Fitting a nanobody to a strand and helix surface of RelE

An exposed protein strand needs partners for its polar backbone, while the hydrophobic side chains beside it need cover, and a binder has to manage both among nearby charged groups. That is the problem at this site on the bacterial addiction module toxin RelE.

Target sequence: MAEPYSIEFSPEAEIHLRTLTARQQQIVLNAIVEQLTYQPTVETKNRKKMRSNPLASWELRVSKLRVYYDIEEAAEQSLLLVAIRAVGVKERNQVFIGGAEIEL

Starting nanobody: AVQLQASGGGFVQPGGSLRLSCAASGFTNSINLVGWFRQAPGKEREFVSAIRWRGGSTYYADSVKGRFTISRDNSKNTVYLQMNSLRAEDTATYYCAASNILLDGNWRTEFARYWGQGTQVTVSS

Modelled complex:
């Protein structure tokens, strides 16, 4: 049985989250718990490994919402952590994080 | 999975004290928050208190601030809720719960992934 991951937001990602509407916050937080607690490194339609970039190694897609995260695993320390780096909104073909357009 | 074992409930007079315990076992390194919810008959389950598993930051519902203290014994993977100055309205089943997500100030019932069995607290004159 797969081990659950702990999930932590960076201070920046918490700021990004709070720029969303209350409804979007609920939607994205529920999806983060449901989609990233187990096997967050298994690619699906909504979980994608990203090319090298300064933001994160992984993207979770939740409707127009985008969650950027890294995985921290150290078997010696029994660490299984999803580190949420940013939360954004995709409008048309652009992603906005904290209200600012970001190129990845 | 994480298993939570709550204990320490009982009968107490108003103004009295009780100490609840919640022992965690299993995949405890995935836990970020452990805390307590309570539910009186016919009422919705409500948040009481939580503590960060790492770092020890504490959170309290307004109705219990100054009366309840949450703490953790790191050596035993056990969280305690010291309940002082108990009132009749504190009567409820108390549930230990744990979350694998950390988001300051926003712990809600839907983020508590793991639940223990309830322990009854009855405050009656």
């Amino acid at each position: 049985m797969a081990e659950p991951y702990s999930i932590e937001f960076s201070p920046e990602a918490e700021i990004h989250l709070r720029t969303l509407t209350a409804r979007q916050q609920q939607i994205v937080l529920n999806a983060i718990v449901e989609q990233l607690t187990y096997q967050p490194t298994v690619e699906t339609k909504n979980r994608k490994k990203m090319r090298s970039n300064p933001l994160a190694s992984w993207e979770l897609r939740v409707s127009k919402l985008r969650v950027y995260y890294d995985i921290e695993e150290a078997a010696e320390q029994s660490l299984l952590l999803v580190a949420i780096r940013a939360v954004g909104v995709k409008e048309r073909n652009q992603v906005f994080i904290g209200g600012a357009e970001i190129e990845l | 999975a994480v298993q939570l074992q709550a204990s320490g409930g009982g009968f107490v007079q108003p103004g009295g004290s009780l100490r609840l315990s919640c022992a965690a076992s299993g995949f405890t390194n995935s836990i970020n928050l452990v805390g307590w919810f309570r539910q009186a008959p016919g009422k919705e389950r409500e948040f009481v208190s939580a503590i960060r598993w790492r770092g020890g930051s504490t959170y309290y519902a307004d109705s219990v601030k100054g009366r309840f203290t949450i703490s953790r014994d790191n050596s035993k993977n056990t969280v305690y809720l010291q309940m002082n100055s108990l009132r009749a309205e504190d009567t409820a089943t108390y549930y230990c719960a744990a979350s694998n997500i950390l988001l300051d100030g926003n712990w809600r019932t839907e983020f508590a992934r793991y639940w223990g069995q309830g322990t009854q607290v009855t405050v009656s004159s």

All structures and outcomes here are computed rather than measured, with each mutation judged by how a structure prediction model scores the interface. Numbering runs sequentially along each chain, not by an antibody scheme. Mutations are always in the nanobody, and the starting design serves as the first lead.

Step 1 is N100D/F111L, in CDR3. N100 hydrogen bonds to target T37 and the backbone of target Y5 and I7, while F111 rests on target L29 and V33. The variant ranks lower, and the model cannot place it reliably. Aspartate lacks asparagine's side-chain hydrogen bond donor, a plausible cost, though F111L may contribute.

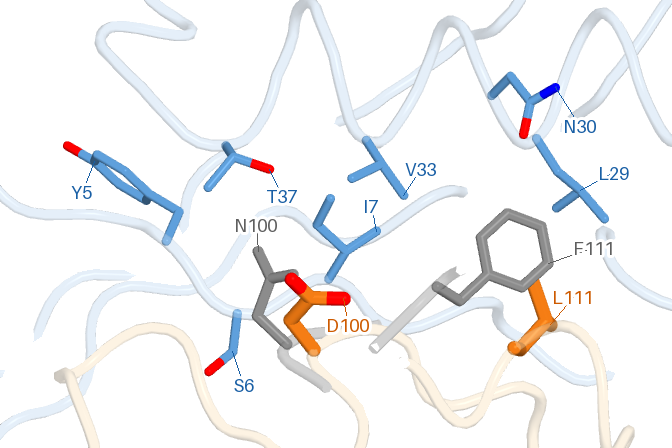
N100D/F111L near target Y5, I7, L29, V33 and T37, with old side chains gray, new ones orange and target residues blue. Each close-up shows one of several predicted models, with close polar atoms joined by dashes; some don't hold up in repeat predictions, and the text doesn't count them.

Step 2 tries I101V/R108Y, also in CDR3. I101 sits against target I7, F9 and V33, and R108 grazes target Q26 and L29. The pair is superior by the score and becomes the current lead. Valine keeps target I7 and F9, and tyrosine brushes target R18. A smaller residue may seat better against the strand, but neither mutation is tested alone.

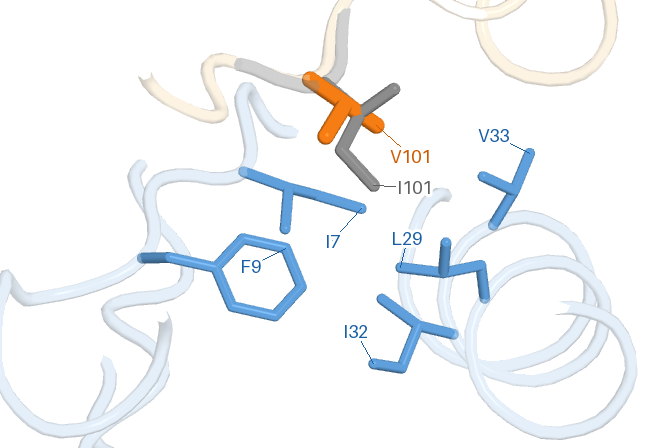
I101V among target I7, F9, L29 and V33.

Step 3 combines F27Y/V101L/L102R/D104Y. F27, in CDR1, covers target M1, E3 and P4. V101 touches target I7 and F9, L102 pairs with their backbone, and the D104 backbone bonds to target E14 and R18. This ranks lower. Without a dependable pose, the contacts cannot say why.

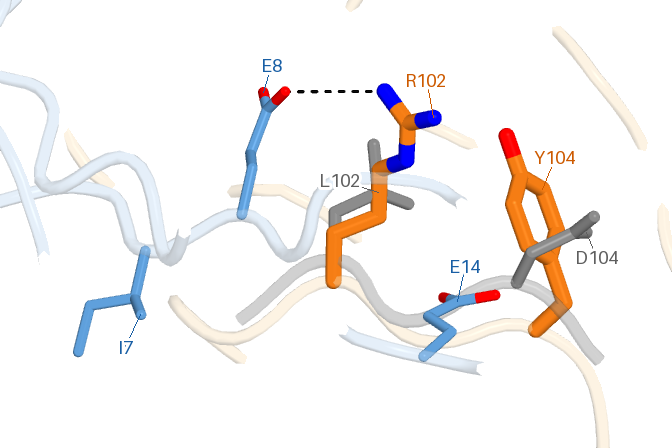
L102R and D104Y beside target I7, E8 and E14.

Step 4 is N32K, replacing a CDR1 residue that hydrogen bonds to the backbone of target I7. The ranking is essentially unchanged, so the current lead stays. Lysine lies against target S6, and binder T28 and S30 gain contacts as F27 and L103 lose some. These exchanges may roughly cancel.

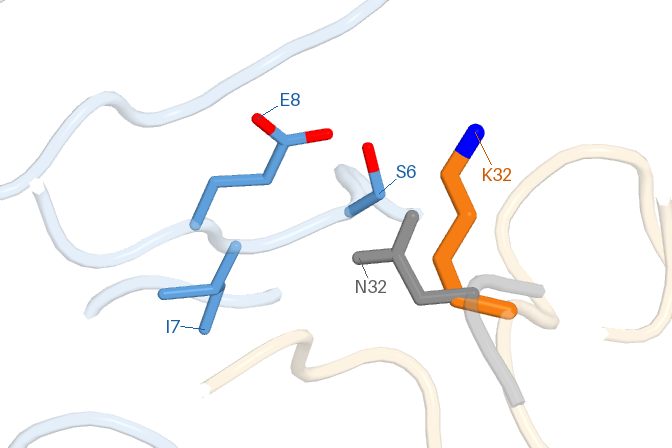
N32K next to target S6, I7 and E8.

Step 5, N32V, replaces the same asparagine with its bond to target I7. It ranks higher and is carried forward. Valine only skims target S6, but binder T28, S30 and Y108 gain target P4, Y5 and L29 respectively, while F27 leaves target E3 and P4. The asparagine's bond looks dispensable, although lysine rearranges CDR1 similarly, so the gain is not fully explained.

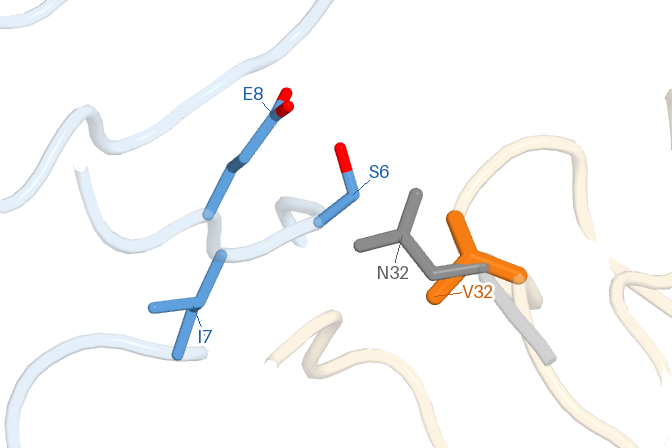
N32V next to target S6, I7 and E8.

Step 6 makes N29S/N100I/N106L/R113M. N100 holds its bonds to target Y5, I7 and T37. The others make glancing contacts: N29 with target S78, N106 with target R18, and R113 with target V33, T37 and Y38. The result is far inferior by the score, with no trustworthy pose. Isoleucine's side chain cannot hydrogen bond, making N100I a reasonable suspect.

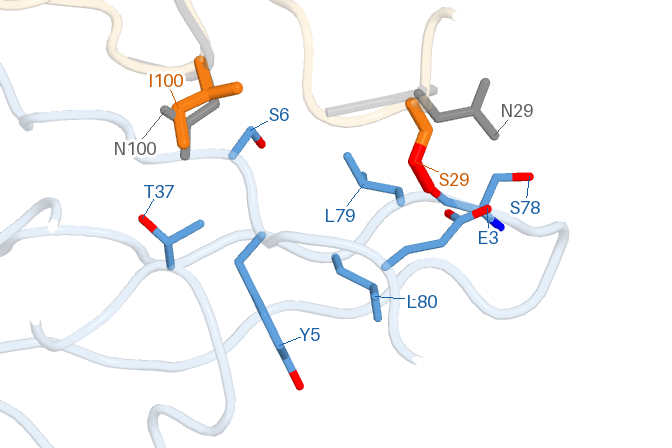
N100I and N29S with target Y5, T37 and S78.

Step 7 is V101Y, at the valine nestled against target I7 and F9. It ranks far lower. No reliable complex emerges, probably because the ring needs more room than exists beside the paired backbones.

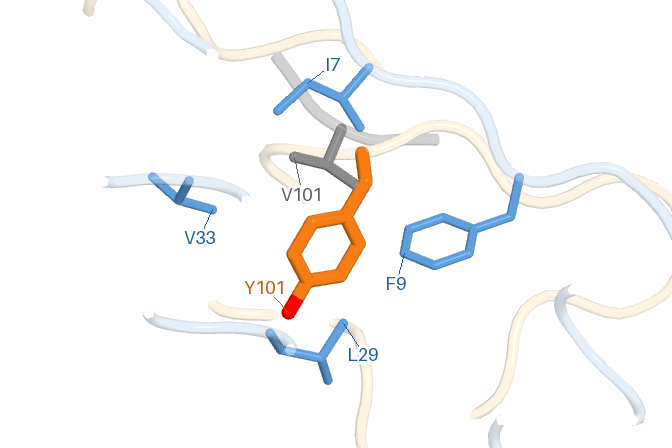
V101Y among target I7, F9, L29 and V33.

Step 8 brings L103N/D104N/E110R/Y114V to CDR3. L103 touches target F9 and E14, D104 bonds to target E14 and R18, E110 lies on target L29 and N30, and Y114 grazes target Y38. The variant falls far below the current lead. N103 retains only target F9, N104 touches target E14, and V114 has no steady partner. R110 meets target Q26 and L29 and bonds to target N30. A polar residue against target F9 may be part of the cost.

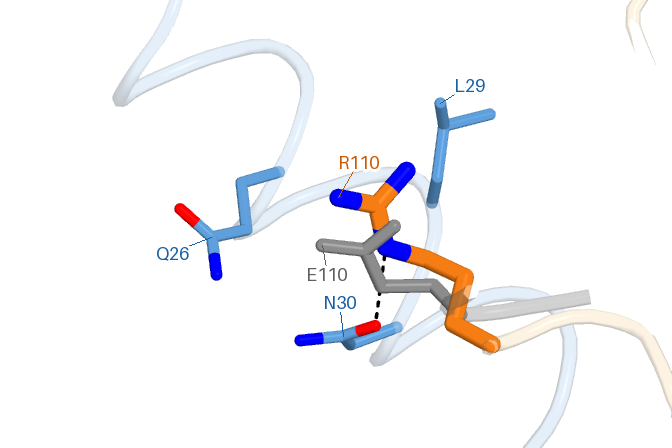
E110R beside target Q26, L29 and N30.

Step 9 is T28V/L102T/L103Q/D104A. T28 rests on target P4, while the three CDR3 residues run along target I7, E8 and F9 to E14 and R18. This is far inferior by the score, and its placement is uncertain. Trading both leucines for polar residues plausibly removes useful packing.

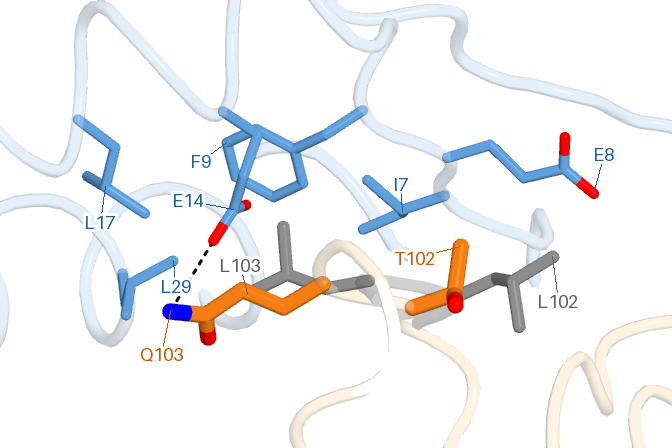
L102T and L103Q along target I7, E8, F9 and E14.

Step 10 tests N100K/L103M/N106D/E110H. N100 bonds to target Y5, I7 and T37, L103 meets target F9 and E14, N106 brushes target R18, and E110 touches target L29 and N30. The combination ranks far lower and has no convincing pose. Lysine may be too long to reproduce the asparagine's bonds, though its effect is not isolated.

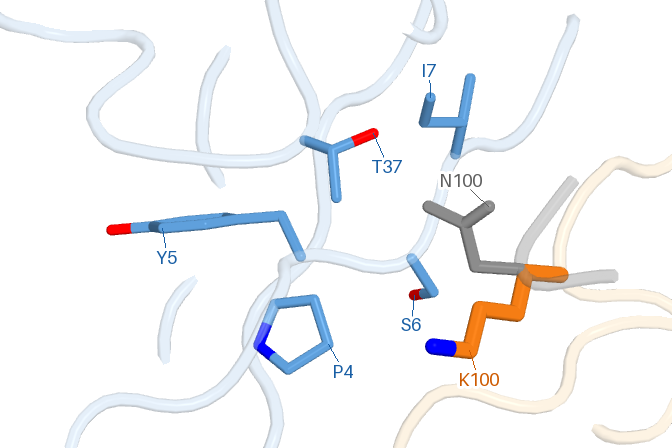
N100K near target Y5, I7 and T37.

Step 11 pairs L33T/R113Y. Binder L33, in CDR1, has no steady target contact, and R113 skims target V33, T37 and Y38. The pair ranks lower. Tyrosine settles on target V33 and binder R52 gains a salt bridge to target E8, gains that leave the decline unexplained.

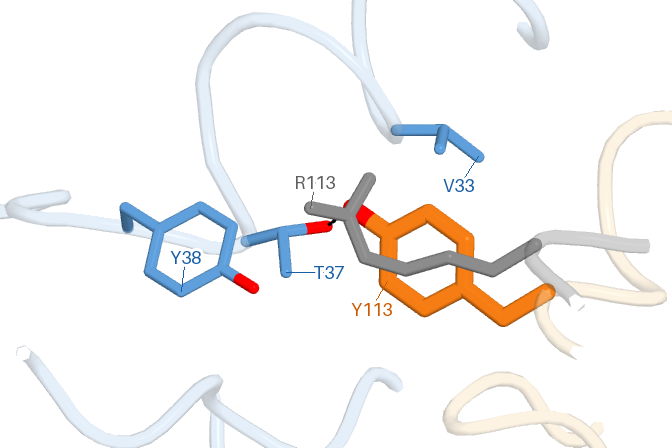
R113Y beside target V33, T37 and Y38.

Step 12 is S30V/D104K. S30 lies along target P4, Y5 and S6. D104 bonds through its backbone to target E14 and R18, with its negative charge near that glutamate. The variant is far inferior by the score and cannot be placed with confidence. Removing the like-charge pairing is evidently not enough here, and valine may crowd the CDR1 contact.

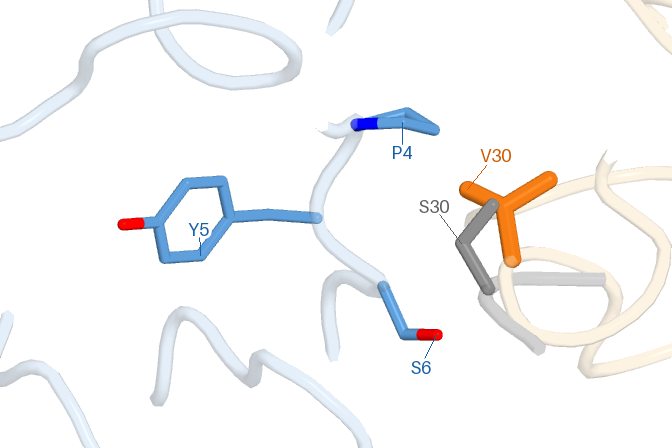
S30V against target P4, Y5 and S6.

Step 13 makes N100V/E110Q/F111V/R113W. N100 bonds to target Y5, I7 and T37, F111 covers target F9, L29 and V33, and E110 and R113 flank it along the target helix. It ranks far lower, without a reliable pose. Losing the asparagine's amide is again a possible cause.

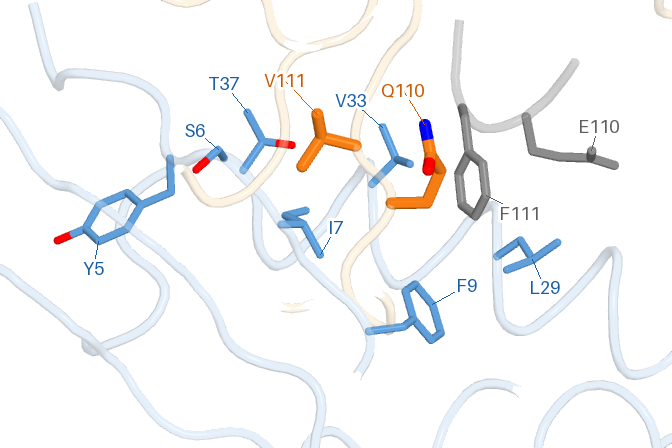
E110Q and F111V, overlaid on the earlier design's pose, near target F9, L29 and V33.

Step 14 tries N29S/L102H/L103V/Y108W. N29 grazes target S78, L102 pairs with target I7 and F9, L103 touches target F9 and E14, and Y108 bonds to target Q25 and lies on target L29. The score puts it far below the current lead. V103 keeps both partners, but S29 and W108 have no steady ones, and H102 loses the backbone bond to target F9. Frayed strand pairing may outweigh the contacts gained elsewhere.

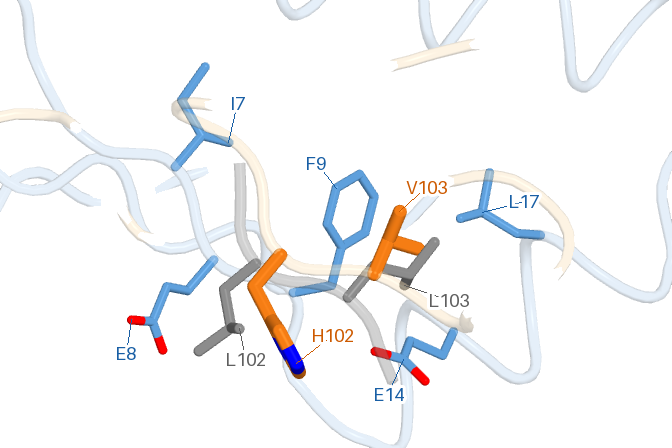
L102H and L103V along target I7, E8, F9 and E14.

Step 15 is S30P/N100D/L103I/Y108I. S30 touches target P4 to S6, N100 bonds to target Y5, I7 and T37, L103 meets target F9 and E14, and Y108 reaches target Q25 and L29. This ranks far lower. In a shifted pose, P30 keeps target P4, I103 keeps its partners and I108 disengages. D100 merely rests on target V33, and its missing hydrogen bonds probably contribute.

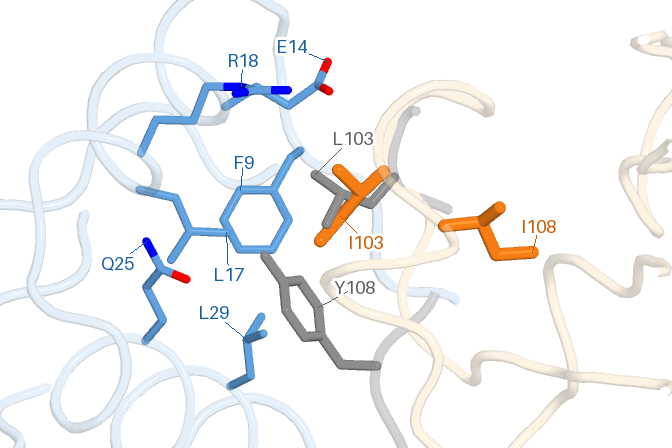
L103I and Y108I near target F9, E14, Q25 and L29.

Step 16 combines V32K/D104R/F111V/R113Y. V32 skims target S6, D104 bonds to target E14 and R18, F111 covers target F9, L29 and V33, and R113 grazes target V33, T37 and Y38. Far superior by the score, this becomes the current lead. The pose shifts: K32 lies on target S6, the backbones of R104 and binder G105 bond to target E14, and binder F27 regains target E3 and P4. V111 only brushes target L29, and Y113 has no steady contact. Arginine may suit the acidic neighborhood, and a smaller residue at 111 may let the loop resettle. Yet lysine at 104, F111V and R113Y all appear in lower-ranked variants, so the credit belongs to the combination.

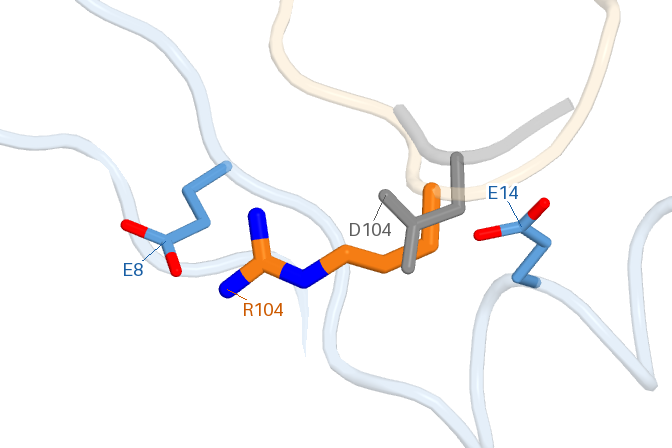
D104R near target E8 and E14.

Step 17 makes S30D/L102W/W107Q/V111W. S30 touches target P4 and S6, L102 pairs with the strand, and V111 brushes target L29. W107 bonds to target E14 and spreads across target L17, R18 and Q25. The variant ranks far lower, with no dependable pose. Glutamine is unlikely to replace that broad ring, and the new tryptophans may not fit.

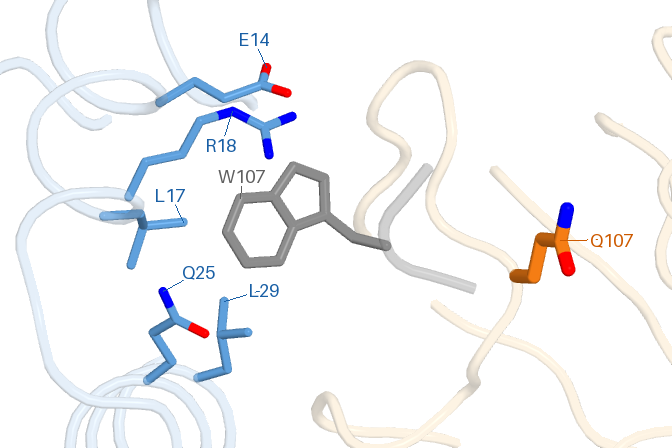
W107Q, overlaid on the earlier design's pose, with target E14, L17, R18 and Q25.

Step 18 is V101L, at the valine touching target I7 and F9. It is far inferior by the score. Leucine additionally reaches target V33, but binder L102 loses its backbone bond to target F9, G105 its bond to target E14, and L103 its contact with target L17. The extra bulk seems to lever the loop out of position.

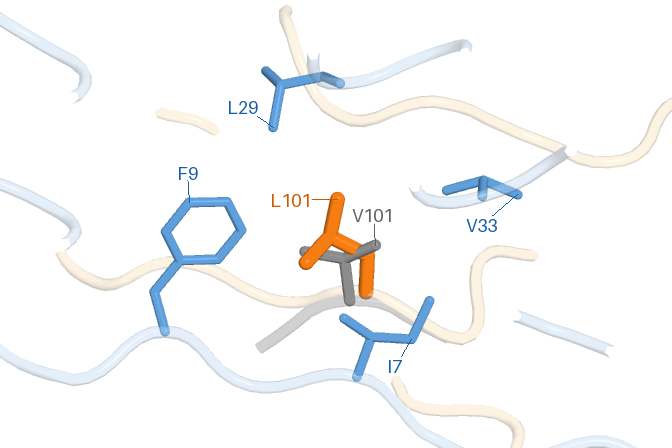
V101L among target I7, F9, L29 and V33.

The best design overall comes from step 16. It carries N32K/I101V/D104R/R108Y/F111V/R113Y relative to the start, ranks far higher than it, and has a confidently predicted interface.

Final nanobody: AVQLQASGGGFVQPGGSLRLSCAASGFTNSIKLVGWFRQAPGKEREFVSAIRWRGGSTYYADSVKGRFTISRDNSKNTVYLQMNSLRAEDTATYYCAASNVLLRGNWYTEVAYYWGQGTQVTVSS

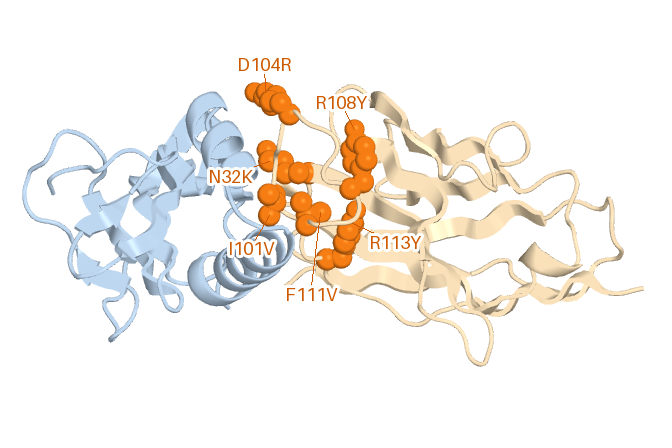
The whole final complex, with the target pale blue, the binder pale orange and side chains that differ from the start as orange spheres.

The predictions favor a CDR3 that pairs its backbone with target I7 and F9. Within that loop they favor asparagine at 100, bonding to target Y5 and T37, a compact valine at 101, and leucines at 102 and 103. Binder W107 covers target E14, L17, R18 and Q25, while A112 and Y114 meet target V33. In CDR1, an aromatic F27 and a small S30 hold the target's N-terminal stretch, and position 32 accepts valine or lysine. Only positions 32 and 101 are tested alone, so the other preferences are less certain, including arginine at 104 near target E14.

For better predicted binding, avoid leucine or tyrosine at 101, replacing the amide at 100, and polar substitutes for the two leucines. Above all, be wary of extra side-chain contact that comes at the expense of the backbone hydrogen bonds along the target strand.